Interviewer: The target is a diguanylate cyclase domain-containing protein from Rhodococcus: MSSRPGVGDALVFLIVCPDTASVEEAITLATRITELQIGADSAGHELRFTASVGVAVAGPEETRETLIRRADAAMYHAKATGRGYAVAP

The starting antibody Fv, with VH and VL each numbered sequentially, is: VH: QVQLVQSGAEVKKPGSSVKVSCRASGGIFSKYSFSWVRQAPGQGLEWMGGIDLVLDTTHYAQKFQGRVTITADASTSTAYMELSSLRSEDTAVYYCARANTLDPAGQVYEAEPFDYWGQGTLVTVSS VL: AIRMTQSPSSVSASVGDRVTITCRASQSINSNLAWYQQKPGKAPKLLIYSASTLQSGVPSRFSGSGSGTDFTLTISSLQPEDFATYYCQQYLNFPLTFGPGTKVDIK

Folding the sequences together gives this model.
């Protein structure tokens, strides 16, 4: 997680998958995250937000560092294009 | 150019199954997603589900609760939709539709609009 | 599921008229909205994606606008070939959902 929520800010999330077997579960989670558009601030006032999710699936022998960077790039593209999630295949 | 050609019309009895094919040409089959959208007579469009061939993932509308199976055969560039336990309400035109889910930056956005459609397959369910 | 509504359900118009069709989503879909045209007996045809981007080969008299929950399709000068049913569709999340359609008929 490289950002935090605020008034009018978009929330960003990274999901990293150790292998292809977990990709459908990650997409399910990403979808549910992108459906969240209402929350509350510390005072209990309604806060509306958007969420962008980047998903990456580890390649053979891929380091944790490169996997996280690919998820971050996917998230950034989803945010820049107004999409809920993007997957780095 | 891009063309989606569907199998011919079917007349089916209640309780049976139907499998509709959609042969794609004019692109690299495995770089797209294929969805099935149906339209009952005089009614609107209803998305049933789809398969993304870049990620090898499937998604189904809840309404079809295990009655629909969507598959693809890359060797023939053909997508399939099978609908089981047919009932008269399933009488509709069934369209296959293609989406380009892999963007130029190499990211996949599975939910995309449909740029090309098949001609439609009428499935009539009657006793 | 994100519910889509359209208004009006039908409109009668003459050649040369400006026609405006609205579409509303039950939650924000940002700009993930497409418009399709369907003529009787034919498959739908993509007109507009990303709320306002014209698909290749679509005449410039078609335009789209909006973001979030409220969207508009405009035909600036209606032509005889534009009498059809128009559908909006969200593609933010699965399940993909369509509006109920707006029929544009000759007056």
């Amino acid at each position: 997680m490289s950002s935090r929520p605020g008034v009018g800010d978009a929330l960003v999330f990274l999901i990293v998958c150790p292998d292809t077997a977990s990709v459908e579960e990650a997409i399910t989670l990403a979808t549910r995250i992108t459906e969240l558009q209402i929350g509350a601030d510390s005072a209990g006032h309604e806060l509306r937000f958007t969420a962008s999710v980047g998903v990456a699936v580890a390649g053979p022998e891929e380091t944790r560092e490169t996997l996280i960077r690919r998820a971050d790039a996917a998230m950034y593209h989803a945010k820049a294009t107004g999409r809920g999630y993007a997957v780095a295949p | 150019q891009v063309q989606l050609v569907q199998s011919g019309a079917e007349v089916k009895k209640p309780g049976s199954s139907v499998k509709v094919s959609c042969r794609a040409s004019g692109g690299i089959f495995s770089k797209y997603s294929f969805s099935w959208v149906r339209q009952a007579p005089g009614q609107g469009l209803e998305w049933m589900g789809g398969i993304d061939l870049v990620l090898d993932t499937t998604h189904y509308a809840q309404k079809f609760q295990g009655r629909v199976t969507i598959t693809a055969d890359a060797s023939t560039s053909t997508a399939y939709m099978e609908l089981s336990s047919l009932r008269s309400e399933d009488t509709a035109v069934y369209y296959c539709a293609r989406a380009n889910t892999l963007d130029p930056a190499g990211q996949v956005y599975e939910a995309e609009p449909f740029d090309y459609w098949g001609q439609g397959t009428l499935v009539t369910v009657s006793s | 599921a994100i519910r889509m509504t359209q208004s009006p359900s039908s409109v009668s118009a003459s050649v040369g008229d400006r026609v405006t069709i609205t579409c509303r989503a039950s939650q924000s879909i940002n700009s993930n909205l497409a418009w399709y045209q369907q003529k009787p007996g034919k498959a739908p045809k993509l007109l507009i994606y990303s709320a306002s981007t014209l698909q290749s080969g679509v005449p410039s008299r078609f335009s789209g606008s909006g973001s979030g929950t409220d969207f508009t399709l405009t035909i600036s000068s209606l032509q005889p070939e534009d009498f059809a049913t128009y559908y909006c569709q969200q593609y933010l999340n699965f399940p993909l959902t369509f509006g109920p359609g707006t029929k544009v008929d000759i007056k």

Designer: All the structures and binding outcomes here are computed predictions, not measurements.

Interviewer: The first round changes VL Asn93 to Ile. In CDR-L3, this asparagine rests against target Thr31 and hydrogen-bonds to Thr34. How does the variant bind compared with the start?

Designer: It is predicted to bind more tightly and becomes the running best. Isoleucine gives up the hydrogen bond but lies against Thr31, Thr34 and Glu35 on a target helix, while VL Leu92 also reaches Thr34. The carbon-rich parts of these polar residues probably suit a nonpolar partner.

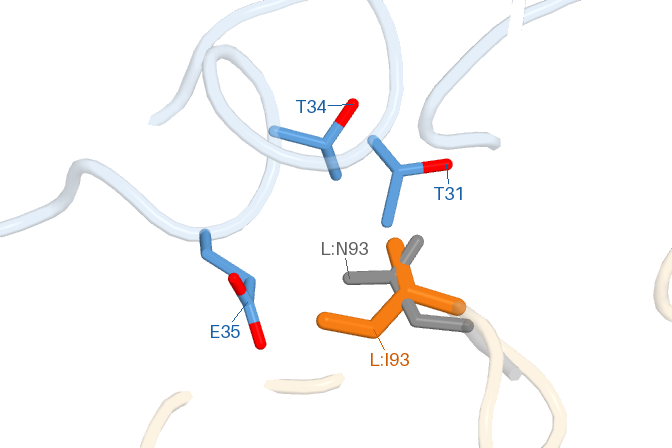
VL Asn93 to Ile, with the old side chain gray, the new one orange, and target Thr31, Thr34 and Glu35 blue. The close-ups each come from a single predicted structure, whose polar contacts are dashed; a bond that most other predictions lack is treated as absent in the text.

Interviewer: Next come VL Gln27 to Arg and VL Ile93 to Phe. The CDR-L1 glutamine hydrogen-bonds to the backbone of target Glu35, and the isoleucine covers that same helix. Which way does binding move?

Designer: Sharply downward in the prediction, with no reliable bound arrangement. The ring may be too bulky, but either mutation could be responsible.

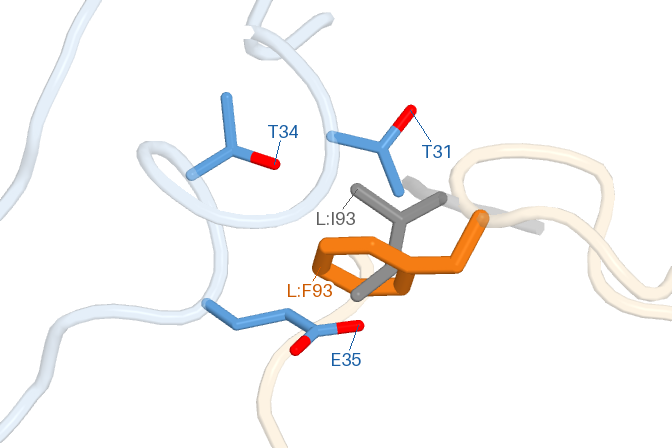
VL Ile93 to Phe beside target Thr31, Thr34 and Glu35.

Interviewer: What would you expect from VL Ile93 to Arg, at that contact with target Thr31, Thr34 and Glu35?

Designer: Expect weaker binding. Arginine keeps only Glu35, and other contacts lapse, including VL Leu92 with target Thr34 and VL Ser28 with target Gln37. A long, charged side chain seems to cover this helix poorly.

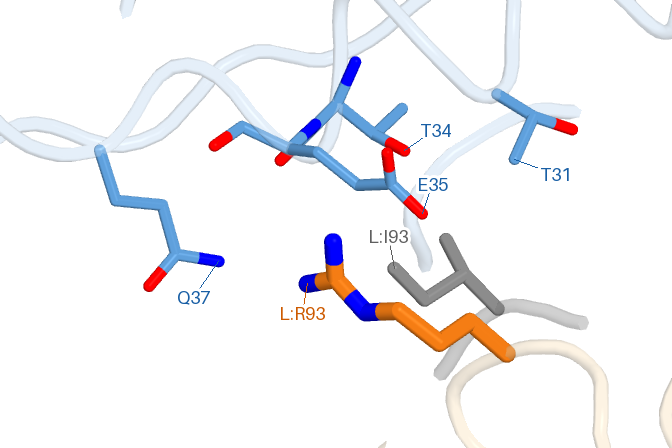
VL Ile93 to Arg beside target Thr31, Thr34, Glu35 and Gln37.

Interviewer: In CDR-H3, VH Glu110 hydrogen-bonds to target Tyr85. After VH Glu110 to Leu, does the antibody bind more or less avidly?

Designer: Far less avidly, the prediction suggests. No dependable complex emerges, so contacts cannot tell us whether the trouble is losing glutamate or adding leucine.

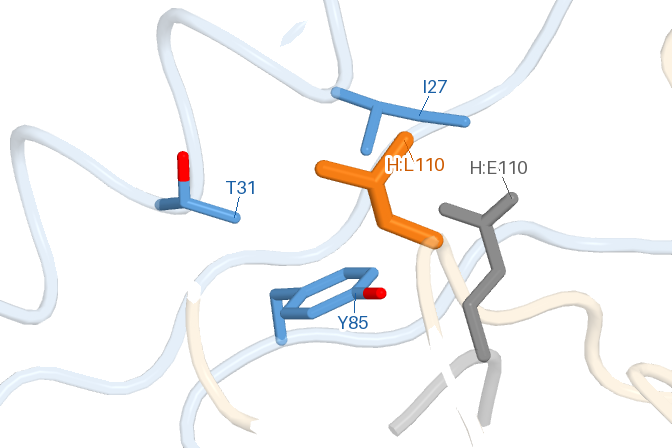
VH Glu110 to Leu near target Ile27, Thr31 and Tyr85.

Interviewer: VL Asn30, in CDR-L1, touches target Gly82 and hydrogen-bonds to its backbone. What happens if we go with VL Asn30 to Ser?

Designer: Predicted binding gets weaker. Serine still touches Gly82 but loses the hydrogen bond, probably because it is too short to reach the backbone of that target loop.

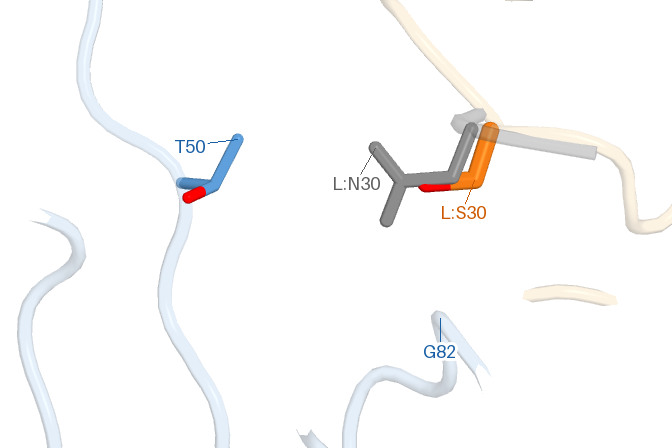
VL Asn30 to Ser near target Thr50 and Gly82.

Interviewer: VL Phe94, in CDR-L3, only grazes target Thr31 and Tyr85. How does VL Phe94 to Trp compare with the running best?

Designer: It is predicted to bind much more weakly, and its placement becomes uncertain. Light contact need not mean spare room, and the larger ring may not fit.

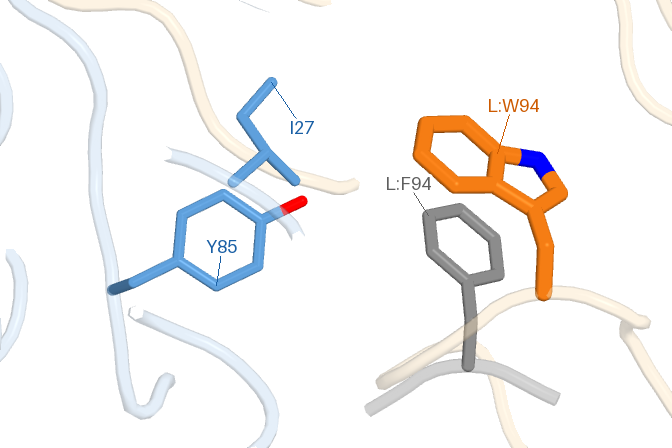
VL Phe94 to Trp near target Ile27 and Tyr85.

Interviewer: This round pairs VH Gly106 to Arg with VH Glu112 to Trp, both in CDR-H3. The glycine brushes target Pro89, and the glutamate forms a salt bridge with target Arg83. In which direction does binding go?

Designer: Steeply downward, as modelled, without a trustworthy complex. Tryptophan cannot form that salt bridge, and replacing glycine may strain the loop, but the effects cannot be separated.

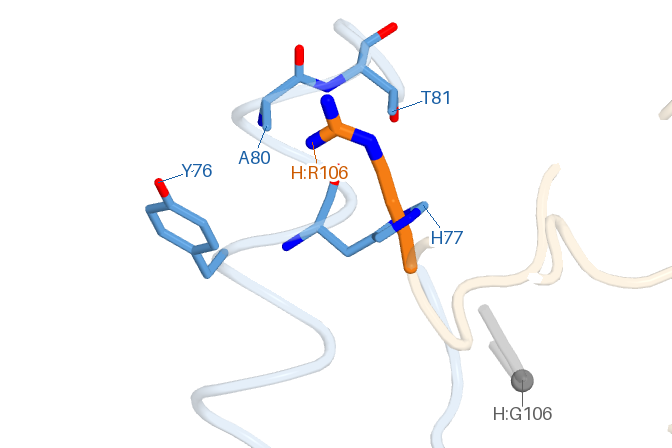
VH Gly106 to Arg, overlaid on the earlier design's pose, with target Tyr76, His77, Ala80 and Thr81.

Interviewer: What would you expect from VH Ala105 to Asp with VH Gln107 to Val? Both CDR-H3 residues lie against His77 on a target helix, and the glutamine also meets target Ala74.

Designer: Expect stronger binding, so both join the running best. Those contacts persist, valine adds target Ala86, and VH Glu110 settles against target Tyr85. A compact nonpolar side chain plausibly suits the two alanines, and aspartate may suit the histidine, though neither mutation can be credited alone.

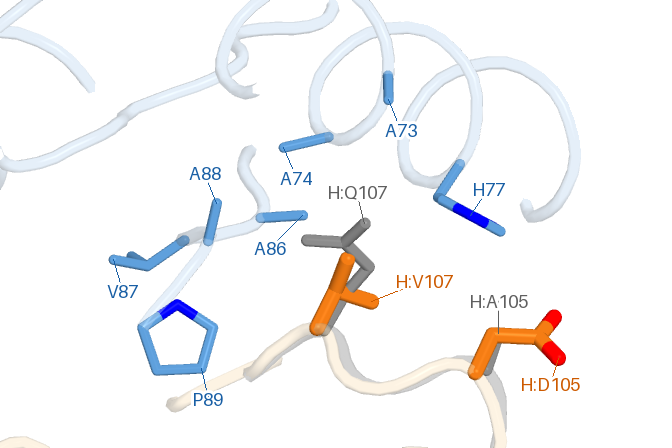
VH Ala105 to Asp and VH Gln107 to Val, with target residues including Ala74, His77 and Ala86.

Interviewer: Now VH Glu110 to Leu comes with VL Asn30 to Gly. The old residues touch and hydrogen-bond to target Tyr85 and Gly82, respectively. Is binding more or less avid?

Designer: Much less avid, by prediction. Leucine meets target Ile27 and Tyr85, but glycine makes no lasting contact, and VL Ala1 and VL Gln27 lose their hydrogen bonds to target Glu35. Leucine fares badly alone, as does shortening VL Asn30, so both may contribute.

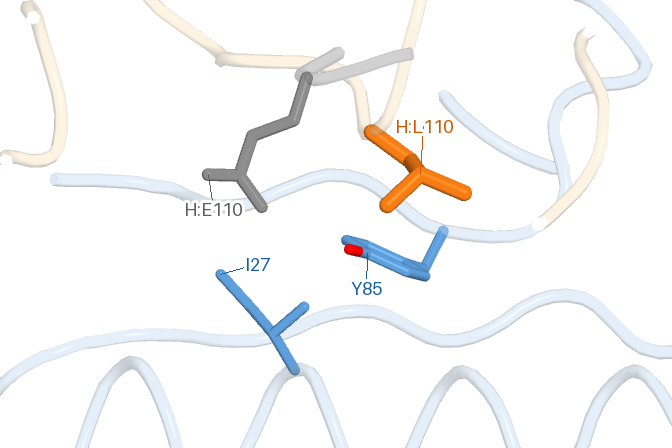
VH Glu110 to Leu beside target Ile27 and Tyr85.

Interviewer: VH Tyr109, in CDR-H3, nestles among target His77, Ala78, Arg83 and Ala86, hydrogen-bonding to Thr81 and the His77 backbone. What happens with VH Tyr109 to Gln?

Designer: Modelled binding weakens. Glutamine hydrogen-bonds to target His77, Thr81 and Arg83, but no longer fits closely against His77 or Ala78, and VH Val107 loses target Ala74. New polar contacts apparently cannot replace the ring's broad surface.

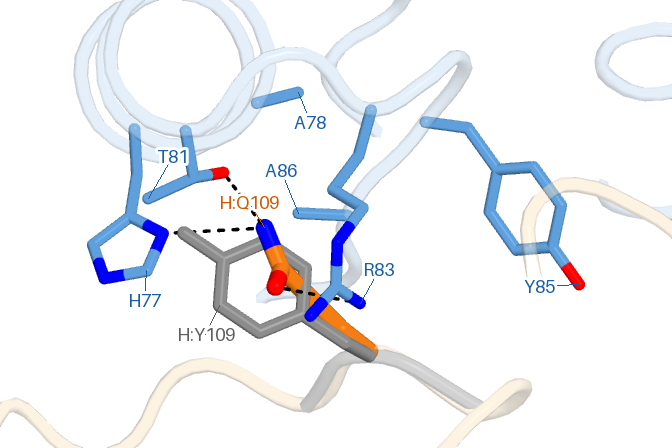
VH Tyr109 to Gln among target His77, Ala78, Thr81, Arg83, Tyr85 and Ala86.

Interviewer: VL Ile93 spans target Thr31, Thr34 and Glu35. How does VL Ile93 to Thr compare with the running best?

Designer: It is predicted to bind more weakly, keeping only Thr34 of the three. Threonine is branched like isoleucine but smaller and more polar, so branching alone seems insufficient.

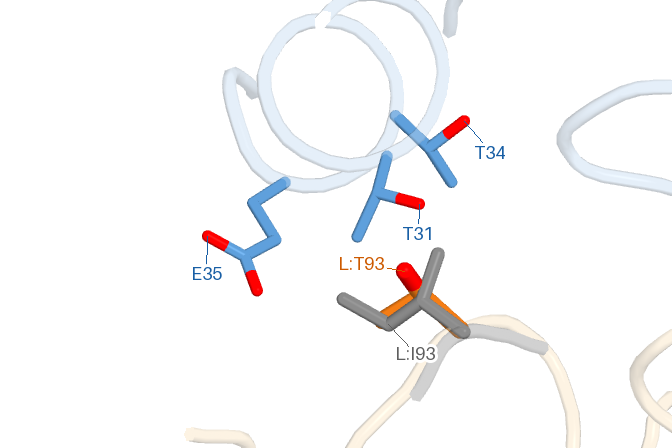
VL Ile93 to Thr beside target Thr31, Thr34 and Glu35.

Interviewer: And which way does VL Ile93 to Lys move binding, at the same helical patch?

Designer: Far downward in the prediction, which leaves no credible complex to inspect. Together with arginine, it suggests that long, positive side chains are unsuited here.

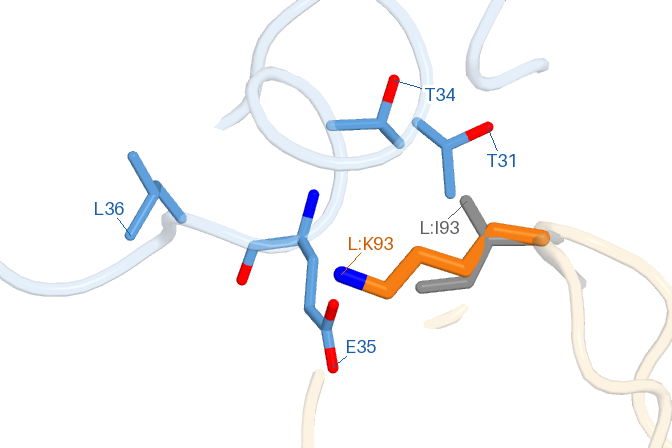
VL Ile93 to Lys, overlaid on the earlier design's pose, with target Thr31, Thr34, Glu35 and Leu36.

Interviewer: VH Leu55, in CDR-H2, leans on target Val87 and Pro89. What would you expect from VH Leu55 to Asn?

Designer: Expect much weaker binding. The antibody has no well-defined position on the target. A likely reason is that those nonpolar side chains offer an amide nothing in exchange for the water it would shed.

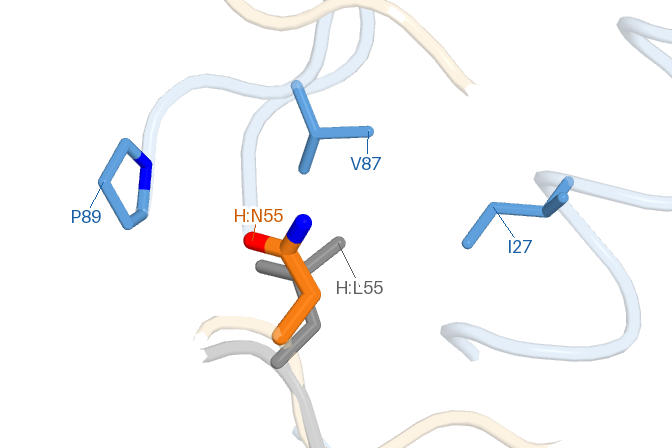
VH Leu55 to Asn, overlaid on the earlier design's pose, with target Ile27, Val87 and Pro89.

Interviewer: Next are VH Thr57 to Ser and VH Glu112 to Gln. The CDR-H2 threonine touches target Glu24, and the glutamate pairs with target Arg83. Does the variant bind more or less avidly?

Designer: Less avidly, as computed. Serine keeps its contact, while glutamine scarcely reaches Arg83. The lost salt bridge is the likelier cause, despite new hydrogen bonds to that arginine from VH Ala111 and VL Asn32, but this pair does not isolate it.

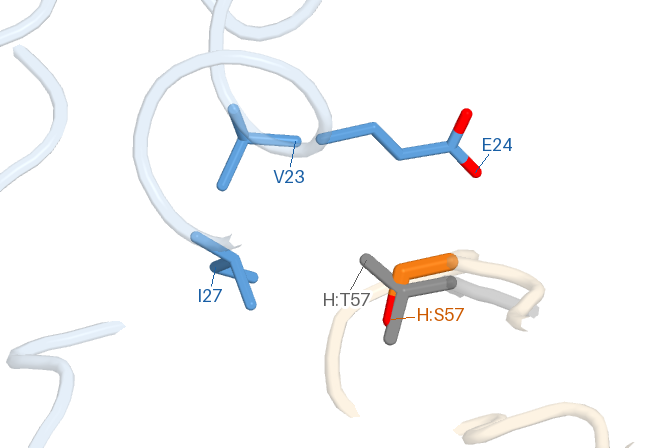
VH Thr57 to Ser near target Val23, Glu24 and Ile27.

Interviewer: VL Asn32, in CDR-L1, hydrogen-bonds to the backbone of target Gly82. What happens with VL Asn32 to Asp?

Designer: Predicted binding gets weaker. Aspartate gains a salt bridge with target Arg83, but the Gly82 bond goes, as does VL Leu92's contact with Arg83. Aspartate cannot donate a hydrogen bond to a backbone carbonyl, and an arginine already paired with VH Glu112 may gain little from another charge.

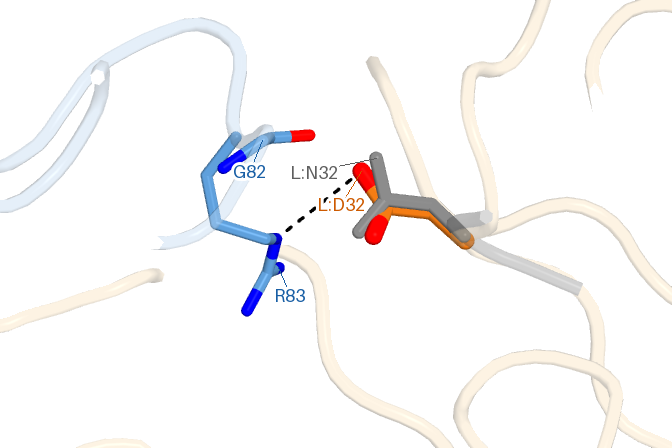
VL Asn32 to Asp beside target Gly82 and Arg83.

Interviewer: VH Ala111, in CDR-H3, makes only glancing contact with target Arg83. How does VH Ala111 to Tyr compare with the running best?

Designer: It is predicted to bind far more weakly. Tyrosine makes new contacts along target Arg83, Gly84 and Tyr85, yet hydrogen bonds vanish elsewhere: VH Thr58 to target Glu24, and VL Ala1 and VL Gln27 to target Glu35. Its bulk may shift the antibody away from that helix.

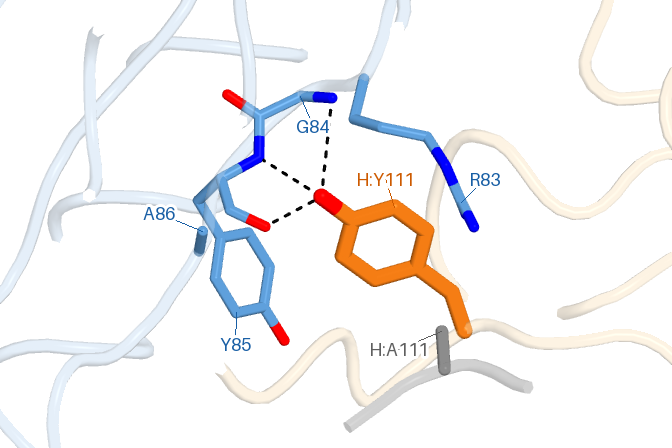
VH Ala111 to Tyr beside target Arg83, Gly84, Tyr85 and Ala86.

Interviewer: VH Glu110 rests against target Tyr85 and hydrogen-bonds to it. In which direction does VH Glu110 to Pro take binding?

Designer: Upward: predicted binding improves, making this the running best. Proline fits against target Ile27, Tyr85 and Val87. VH Thr57 gains target Val23, VH His59 gains target Glu24, and the VH Ala111 backbone hydrogen-bonds to target Arg83. Since leucine fares badly here, being nonpolar is not enough; proline's compact ring or constrained backbone probably matters.

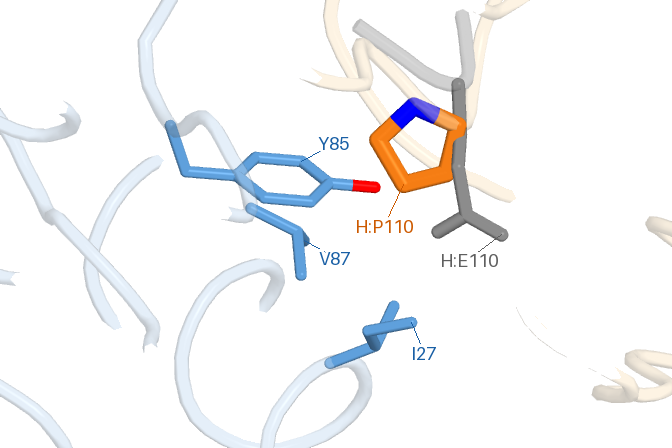
VH Glu110 to Pro beside target Ile27, Tyr85 and Val87.

Interviewer: Which design is best overall?

Designer: The one combining VL Asn93 to Ile, VH Ala105 to Asp, VH Gln107 to Val and VH Glu110 to Pro, which is predicted to bind far better than the start. Its sequence is: VH: QVQLVQSGAEVKKPGSSVKVSCRASGGIFSKYSFSWVRQAPGQGLEWMGGIDLVLDTTHYAQKFQGRVTITADASTSTAYMELSSLRSEDTAVYYCARANTLDPDGVVYPAEPFDYWGQGTLVTVSS VL: AIRMTQSPSSVSASVGDRVTITCRASQSINSNLAWYQQKPGKAPKLLIYSASTLQSGVPSRFSGSGSGTDFTLTISSLQPEDFATYYCQQYLIFPLTFGPGTKVDIK

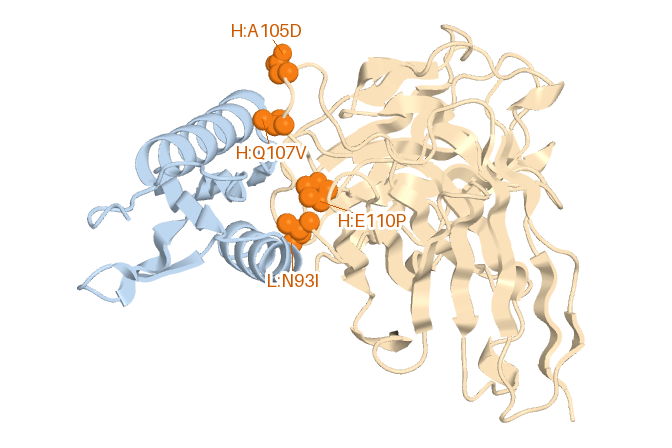
The final complex, with the target pale blue, the binder pale orange and side chains that differ from the start as orange spheres.

Interviewer: What does this target want from a binder?

Designer: The predictions favor closely fitting nonpolar side chains: VL Ile93 on the target helix around Thr31 and Thr34, VH Leu55 on target Val87, and VH Pro110 between target Ile27 and the Tyr85 strand. Around target His77, they favor the aromatic VH Tyr109, with VH Asp105 and VH Val107 as a pair. VH Val108 also holds target Val87 backbone to backbone, though no round varies it.

At the target's Gly82 and Arg83 loop, they favor the amides of VL Asn30 and VL Asn32, a small residue at VH 111, and probably a negative charge at VH 112.

They disfavor positive or small polar side chains at VL 93, asparagine at VH 55, leucine at VH 110, and extra bulk at VL 94 or VH 111. A new local contact is no guarantee of better predicted binding when it costs contacts elsewhere.